The target is the thiamine biosynthesis protein ThiS from Gammaproteobacteria.

Target sequence: MNIFLNGQKIDTKSQTLKDLLLEQSFDIKCIATAINSDFMPRKAYETKVLEENMHIEVVSPMQRG

Starting antibody Fv, with heavy (HC) and light (LC) chains each numbered sequentially: VH: QVQLVQSGAEVKKPGASVKVSCKAFGYAFLMYAIHWVRQAPGQGLEWVGWIQPVFDETNYAQKFQGRVTMTRDTSISTAYMELSRLRSDDTAVYYCARVFRTGRRNLGLDYWGQGTMVTVSS VL: DIQMTQSPSSVSASVGDRVTIACRASQSISDYLNWYQQRPGKAPQLLIYAASSLYSGVPSRFSGSGSGTDFTLTINSLQPEDFATYYCQQNYRKSWTFGGGTKLEIK

Backbone model:
Amino acid sequence: MNIFLNGQKIDTKSQTLKDLLLEQSFDIKCIATAINSDFMPRKAYETKVLEENMHIEVVSPMQRG
Amino acid sequence: QVQLVQSGAEVKKPGASVKVSCKAFGYAFLMYAIHWVRQAPGQGLEWVGWIQPVFDETNYAQKFQGRVTMTRDTSISTAYMELSRLRSDDTAVYYCARVFRTGRRNLGLDYWGQGTMVTVSS
Amino acid sequence: DIQMTQSPSSVSASVGDRVTIACRASQSISDYLNWYQQRPGKAPQLLIYAASSLYSGVPSRFSGSGSGTDFTLTINSLQPEDFATYYCQQNYRKSWTFGGGTKLEIK
Repeated sequence: MNIFLNGQKIDTKSQTLKDLLLEQSFDIKCIATAINSDFMPRKAYETKVLEENMHIEVVSPMQRG
Repeated sequence: QVQLVQSGAEVKKPGASVKVSCKAFGYAFLMYAIHWVRQAPGQGLEWVGWIQPVFDETNYAQKFQGRVTMTRDTSISTAYMELSRLRSDDTAVYYCARVFRTGRRNLGLDYWGQGTMVTVSS
Repeated sequence: DIQMTQSPSSVSASVGDRVTIACRASQSISDYLNWYQQRPGKAPQLLIYAASSLYSGVPSRFSGSGSGTDFTLTINSLQPEDFATYYCQQNYRKSWTFGGGTKLEIK
């Protein structure tokens, strides 16, 4: 299935947001996410089902300028 | 449409404080840093600092350390900049601007508020 | 902080001219350099990011180049709407800084 992660098209076999984030090597405890411009709380990662063409954004506290 | 709307002009006396608001529309407010940039009359742009709303994380220019506080209210998608112990050379237009980014790399400031004139005079 | 020095501070040019504006960083900033245009009485607008990438909707007559410490903004075939002040800005570190600006005036 195809999704957009931080503006890049990704072909993934993951079915949940948590699985995608782990596949992409994010540290779940240190990030924040949004799907289609809606903030996604960390407690929802495991149950949030991915859908075709979702726009997923990920940020972390240690951003460089 | 992405839009940043700032509070109205302020006139202050030296020694006072000012708090400027910046309300965000049309994007995930929590997920993008808001920068504050000022411009004194007839002068260039000066970076004041940023806040990342989701983490309540801030970074201030050295010049403003101890006088500036950046906050946000996530329930109304609004960022604030408060500048204390005002002096006449703080007279400027104060802009808020949203970070432009690809992934976790910041790429400048793509959407700007209309600016808030703050005048400090005795 | 990383100091950003722009030159010249102002330039006079005619419609149709090619103009270059220089920006120098006090230390290497790789390609973490952005350019903004500010028309009188308006907020700045992003033109160029990552030294050379055009922001969405910016005309192709604008181009940026450079890496490390020395950067240029080039405007080919100036249009009337290009008479404005231009700023470079580094975002290599958490603390950002702007150059002093370059005012582009009608000759």

All structures and effects here are computed rather than measured, resting on a model's assessment of the predicted interface.

## Mutant 1: HC L30S/E57F/R104W/N106Q

These changes span all three HC loops. HC L30, E57 and N106 touch target F39, P61 and G65 respectively, while HC R104 lies against target F26 and hydrogen-bonds to S60. With the four changes, the modelled complex seems more loosely bound than the start. No reliable pose emerges, so the contacts cannot identify a cause.

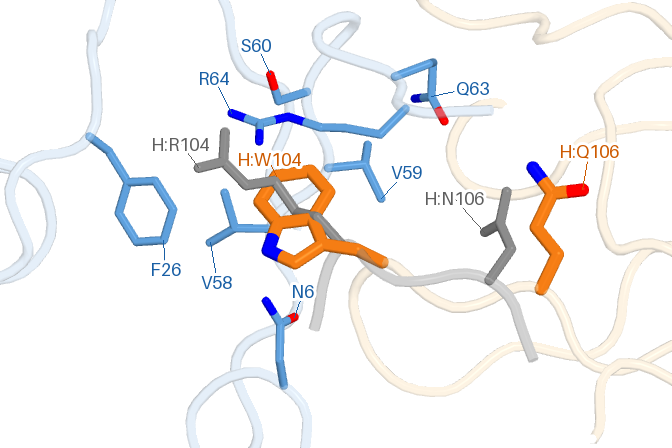
HC R104W/N106Q, with old side chains in gray, new ones in orange, and target residues including F26, S60 and Q63 in blue. Throughout, dashed lines are the polar contacts of just the one model drawn; a bond that most other predictions lack is treated as absent in the text.

## Mutant 2: HC M31W/E57D/G103V/R104E

HC M31, in CDR-H1, covers target strand residues A32, T33, A34, E57 and V59. HC G103 grazes target N6 and V58, and HC E57 and R104 sit as above. This variant's predicted engagement with the target fades sharply, and its placement is uncertain. Tryptophan may crowd the strands, but the charge reversal at HC 104 or either other change could also contribute.

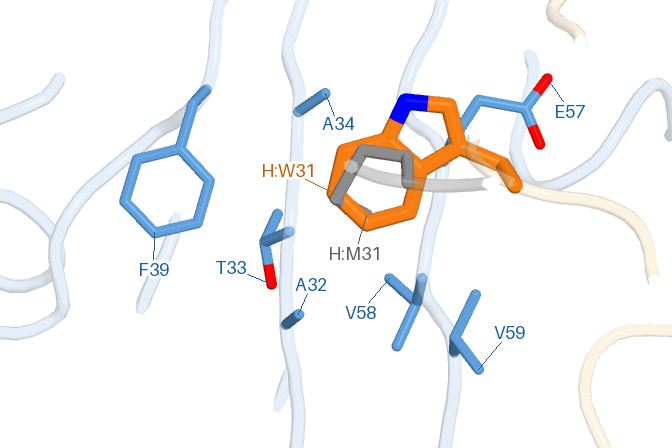
HC M31W beside target A32, T33, A34, E57 and V59.

## Mutant 3: HC N106T

HC N106, in CDR-H3, touches the target's last residue, G65. If threonine is introduced, binding is expected to stay about the same. Threonine keeps that contact, suggesting that the amide is dispensable. New contacts elsewhere with target M62 and Q63 bring no evident gain, and the start remains the best design so far.

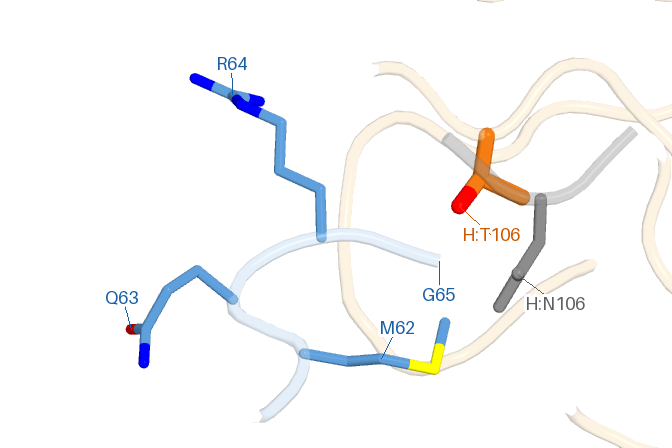
HC N106T beside target M62 through G65.

## Mutant 4: HC F55M/N106R and LC N91R/R93S

HC F55, in CDR-H2, rests against target I31, A32, V59, S60 and P61. HC N106 and, faintly, LC N91 touch target G65, while LC R93 lies near the like-charged target R64. The model predicts severely impaired binding and offers no dependable pose. Losing the aromatic ring may hurt, as may adding two arginines near target R64.

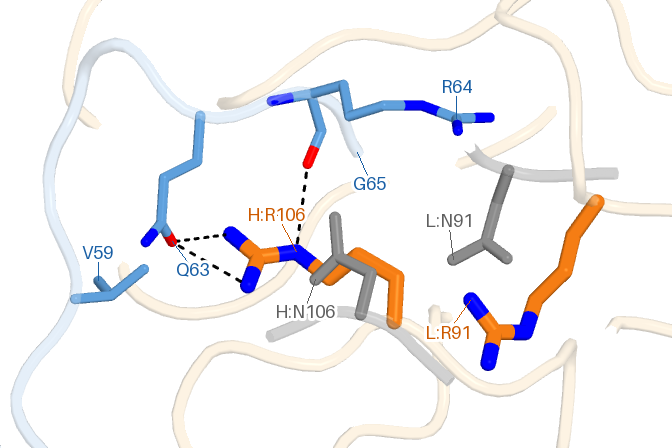
HC N106R and LC N91R near target Q63, R64 and G65.

## Mutant 5: HC E57Q

HC E57, in CDR-H2, leans on target P61. With E57Q, the modelled complex seems more tightly bound, making this the best design so far. Glutamine keeps the contact and hydrogen-bonds to the backbone of target M62. HC W50 and LC R93 and K94 also gain contacts along the target's tail, although HC R104 leaves target F26. A neutral amide can donate a hydrogen bond, unlike a carboxylate, which probably suits this stretch of backbone.

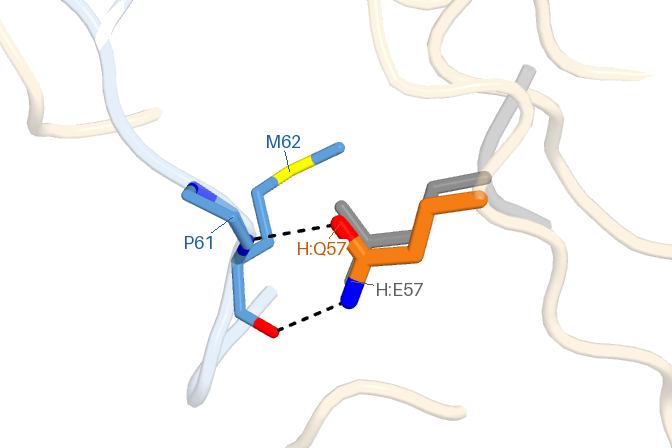
HC E57Q beside target P61 and M62.

## Mutant 6: HC A33E/Q52L/N106D

HC Q52 contacts target M62, which HC A33 only brushes, and HC N106 meets target G65. The variant's predicted engagement intensifies, and all three changes carry forward. HC L52 now lies against target V59, while neither new acid has a steady partner. HC M31, Y32 and R101 gain contacts, and HC R104 and LC Y92 lose some. Better hydrophobic cover of the strand is a plausible reason, though leucine is not tested alone.

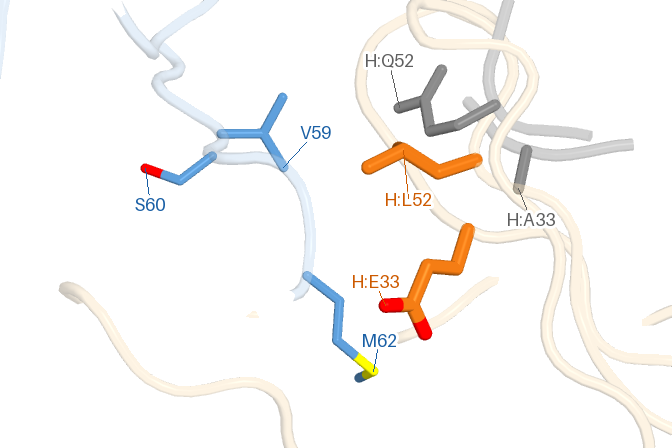
HC Q52L/A33E near target V59, S60 and M62.

## Mutant 7: HC V54L

HC V54, in CDR-H2, sits against target A32. If leucine replaces it, binding is predicted to weaken greatly. The model no longer settles on a pose. Both residues are hydrophobic, so the likely problem is shape, with too little room for a longer side chain.

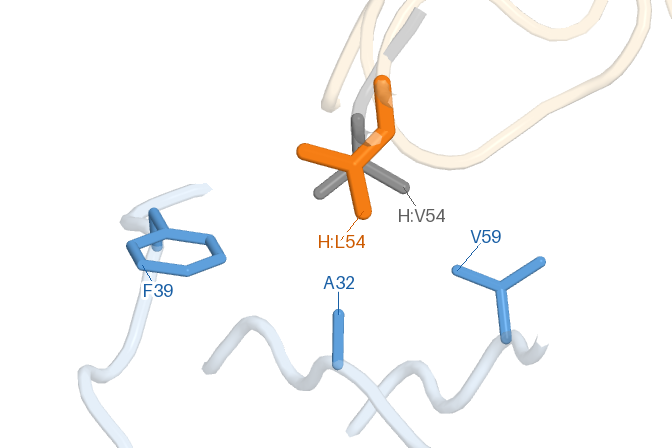
HC V54L near target A32, F39 and V59.

## Mutant 8: HC Y32H

HC Y32, in CDR-H1, touches and hydrogen-bonds to target E57. The model predicts improved binding for Y32H, and the change is kept. Histidine preserves the hydrogen bond, and HC R101 gains contact with target V59. The smaller ring may satisfy the carboxylate while leaving its neighbours more room.

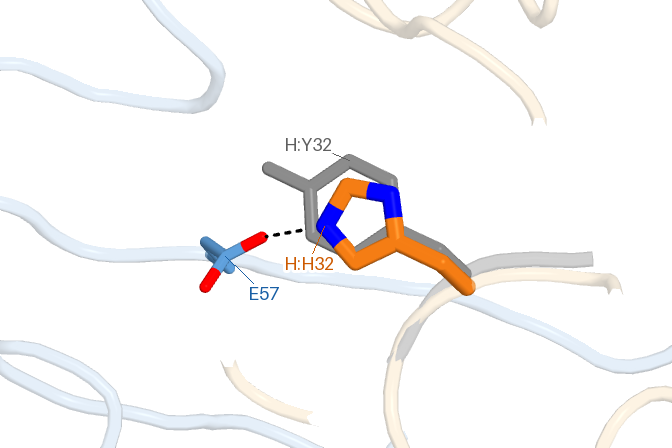
HC Y32H beside target E57.

## Mutant 9: LC K94H

LC K94, in CDR-L3, lies along target M62. With K94H, the modelled complex seems just as tightly bound, and lysine stays. Histidine makes the same contact, which apparently needs no particular lysine chemistry.

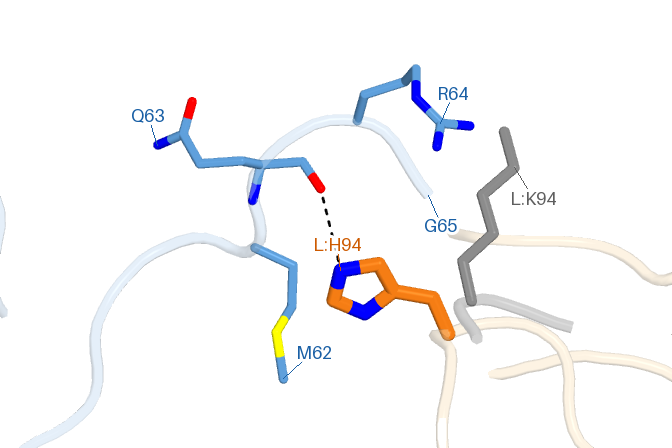
LC K94H near target M62 through G65.

## Mutant 10: HC T102I

HC T102, in CDR-H3, touches target Q8. The T102I variant's computed engagement strengthens, and it becomes the best design so far. Isoleucine has the same partner, so the contacts do not explain the gain, though a larger nonpolar surface may fit more closely.

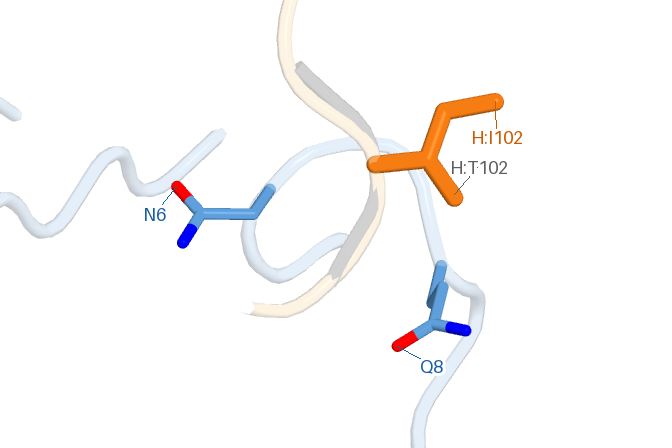
HC T102I beside target N6 and Q8.

## Mutant 11: HC R101P/I102H/G103F

HC R101 contacts target N6 and V59, HC I102 meets target Q8, and the HC G103 backbone hydrogen-bonds to target N6. If these changes are introduced, binding is expected to fall steeply. Proline and histidine only skim the target, and HC W50 loses target M62. Phenylalanine keeps one backbone bond and reaches target L5 and Q8, which probably cannot offset the lost packing.

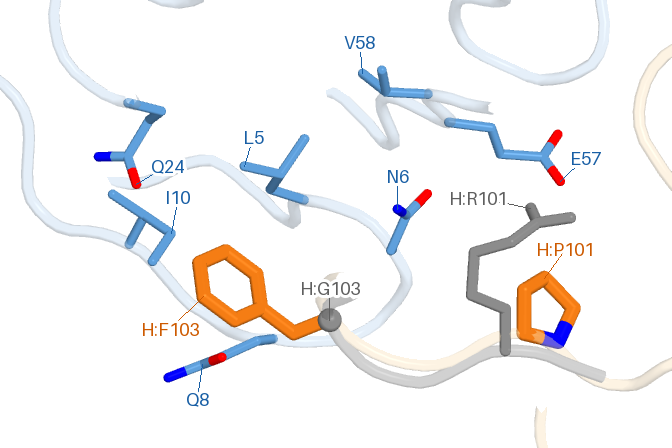
HC G103F/R101P near target L5, N6 and Q8.

## Mutant 12: LC K94S

In the best design so far, LC K94 touches target M62 and R64. The model predicts essentially unaltered binding for K94S, which is not adopted here. Serine keeps only the M62 contact, suggesting that lysine gains little from lying beside another positive charge.

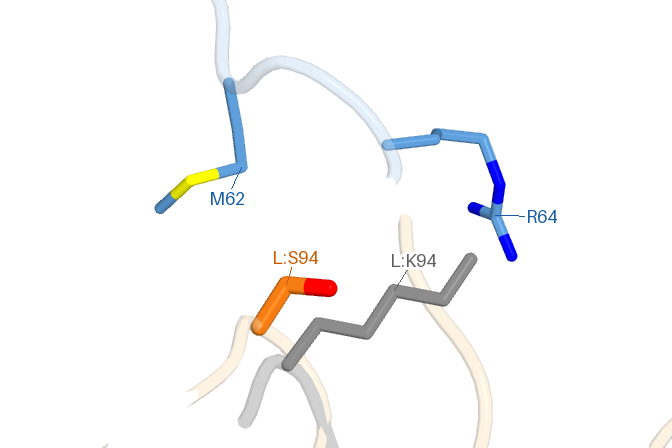
LC K94S beside target M62 and R64.

## Mutant 13: HC M31L/V99I/D110G and LC K94S

HC M31 spans target A32 to A34 and E57 to V59, and LC K94 sits as before. HC V99 and D110, at the base of CDR-H3, have no lasting target contact. With these changes, the modelled complex seems far more loosely bound. Leucine misses target A32 and V58, HC R101 loses target N6 and V59, and LC S94 touches only target R64. Since K94S alone is neutral, leucine's poorer reach or a disturbed loop base is the likelier cause.

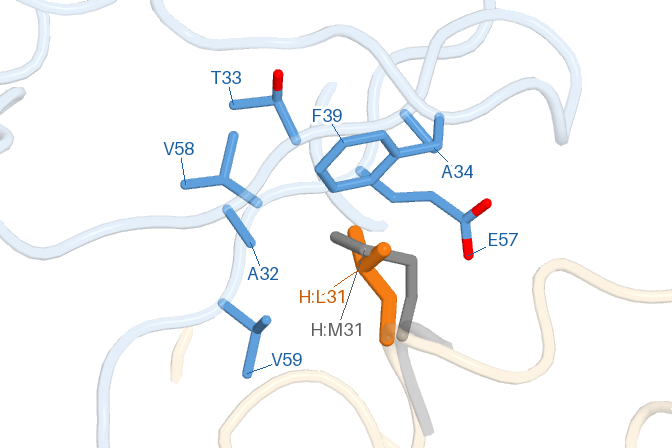
HC M31L near target A32 to A34 and E57 to V59.

## Mutant 14: HC R101S

HC R101 reaches from CDR-H3 to target N6 and V59. The R101S variant's predicted engagement fades drastically. Serine merely brushes N6 and is probably too short to link the two sites. Losing this arginine may therefore explain much of mutant 11 too.

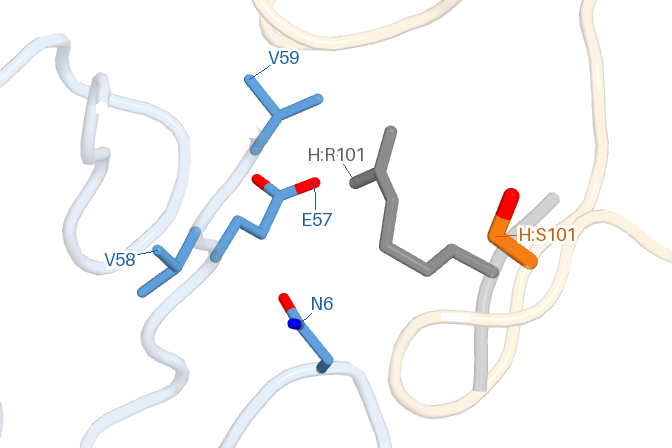
HC R101S near target N6, E57 and V59.

## Mutant 15: HC F100I and LC N91D/K94S/W96L

Of these CDR-H3 and CDR-L3 residues, only LC K94 steadily touches the target, at M62 and R64. If all four changes are introduced, binding is predicted to improve, and they are kept. HC I100 makes no steady contact, and the new LC residues only graze target R64. That arginine, however, gains a salt bridge with HC E33 and a hydrogen bond with HC H35, while HC W50 and Q57 release target M62. Together, the changes may open a roomier, more acidic site for it.

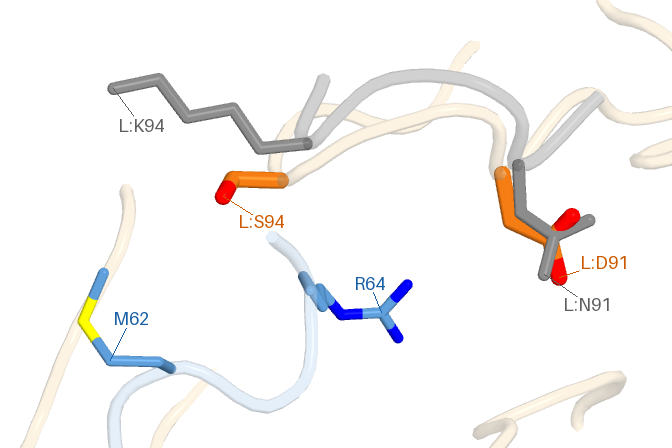
LC K94S/N91D near target M62 and R64.

## The final design

Mutant 15 is the overall best, with far better predicted binding than the start and a confidently modelled interface. It carries HC Y32H/A33E/Q52L/E57Q/F100I/T102I/N106D and LC N91D/K94S/W96L.

Final sequence: VH: QVQLVQSGAEVKKPGASVKVSCKAFGYAFLMHEIHWVRQAPGQGLEWVGWILPVFDQTNYAQKFQGRVTMTRDTSISTAYMELSRLRSDDTAVYYCARVIRIGRRDLGLDYWGQGTMVTVSS VL: DIQMTQSPSSVSASVGDRVTIACRASQSISDYLNWYQQRPGKAPQLLIYAASSLYSGVPSRFSGSGSGTDFTLTINSLQPEDFATYYCQQDYRSSLTFGGGTKLEIK

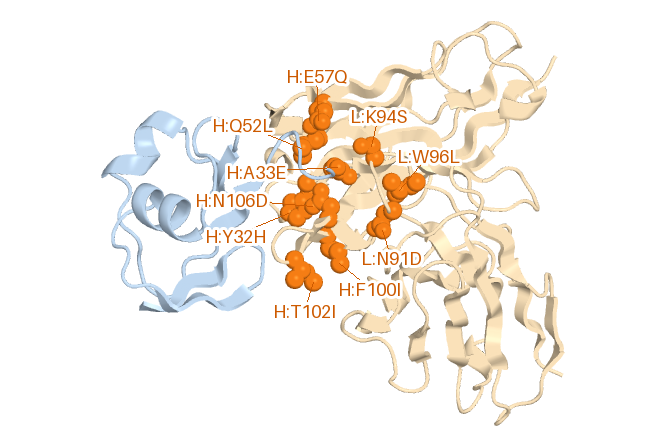
The final complex, with the target pale blue, the binder pale orange and side chains that differ from the start as orange spheres.

## What the target wants

The predictions favor closely fitted hydrophobic cover of the target strands around A32 and V59, supplied by HC M31, L52, V54 and F55. Beside this patch, they favor histidine at HC 32 for target E57 and a neutral amide at HC 57 near target P61. Around target N6 and Q8, they favor the long HC R101 and nonpolar I102, with HC G103 providing backbone hydrogen bonds. Target R64 appears to suit an acidic, polar site formed by HC E33 and H35, although that evidence comes from combined changes. LC 94 tolerates histidine or serine.

The clearest things to avoid are lengthening HC V54 and shortening HC R101. Replacing HC M31, F55, G103 or R104 also looks risky, but each is tested only alongside other changes.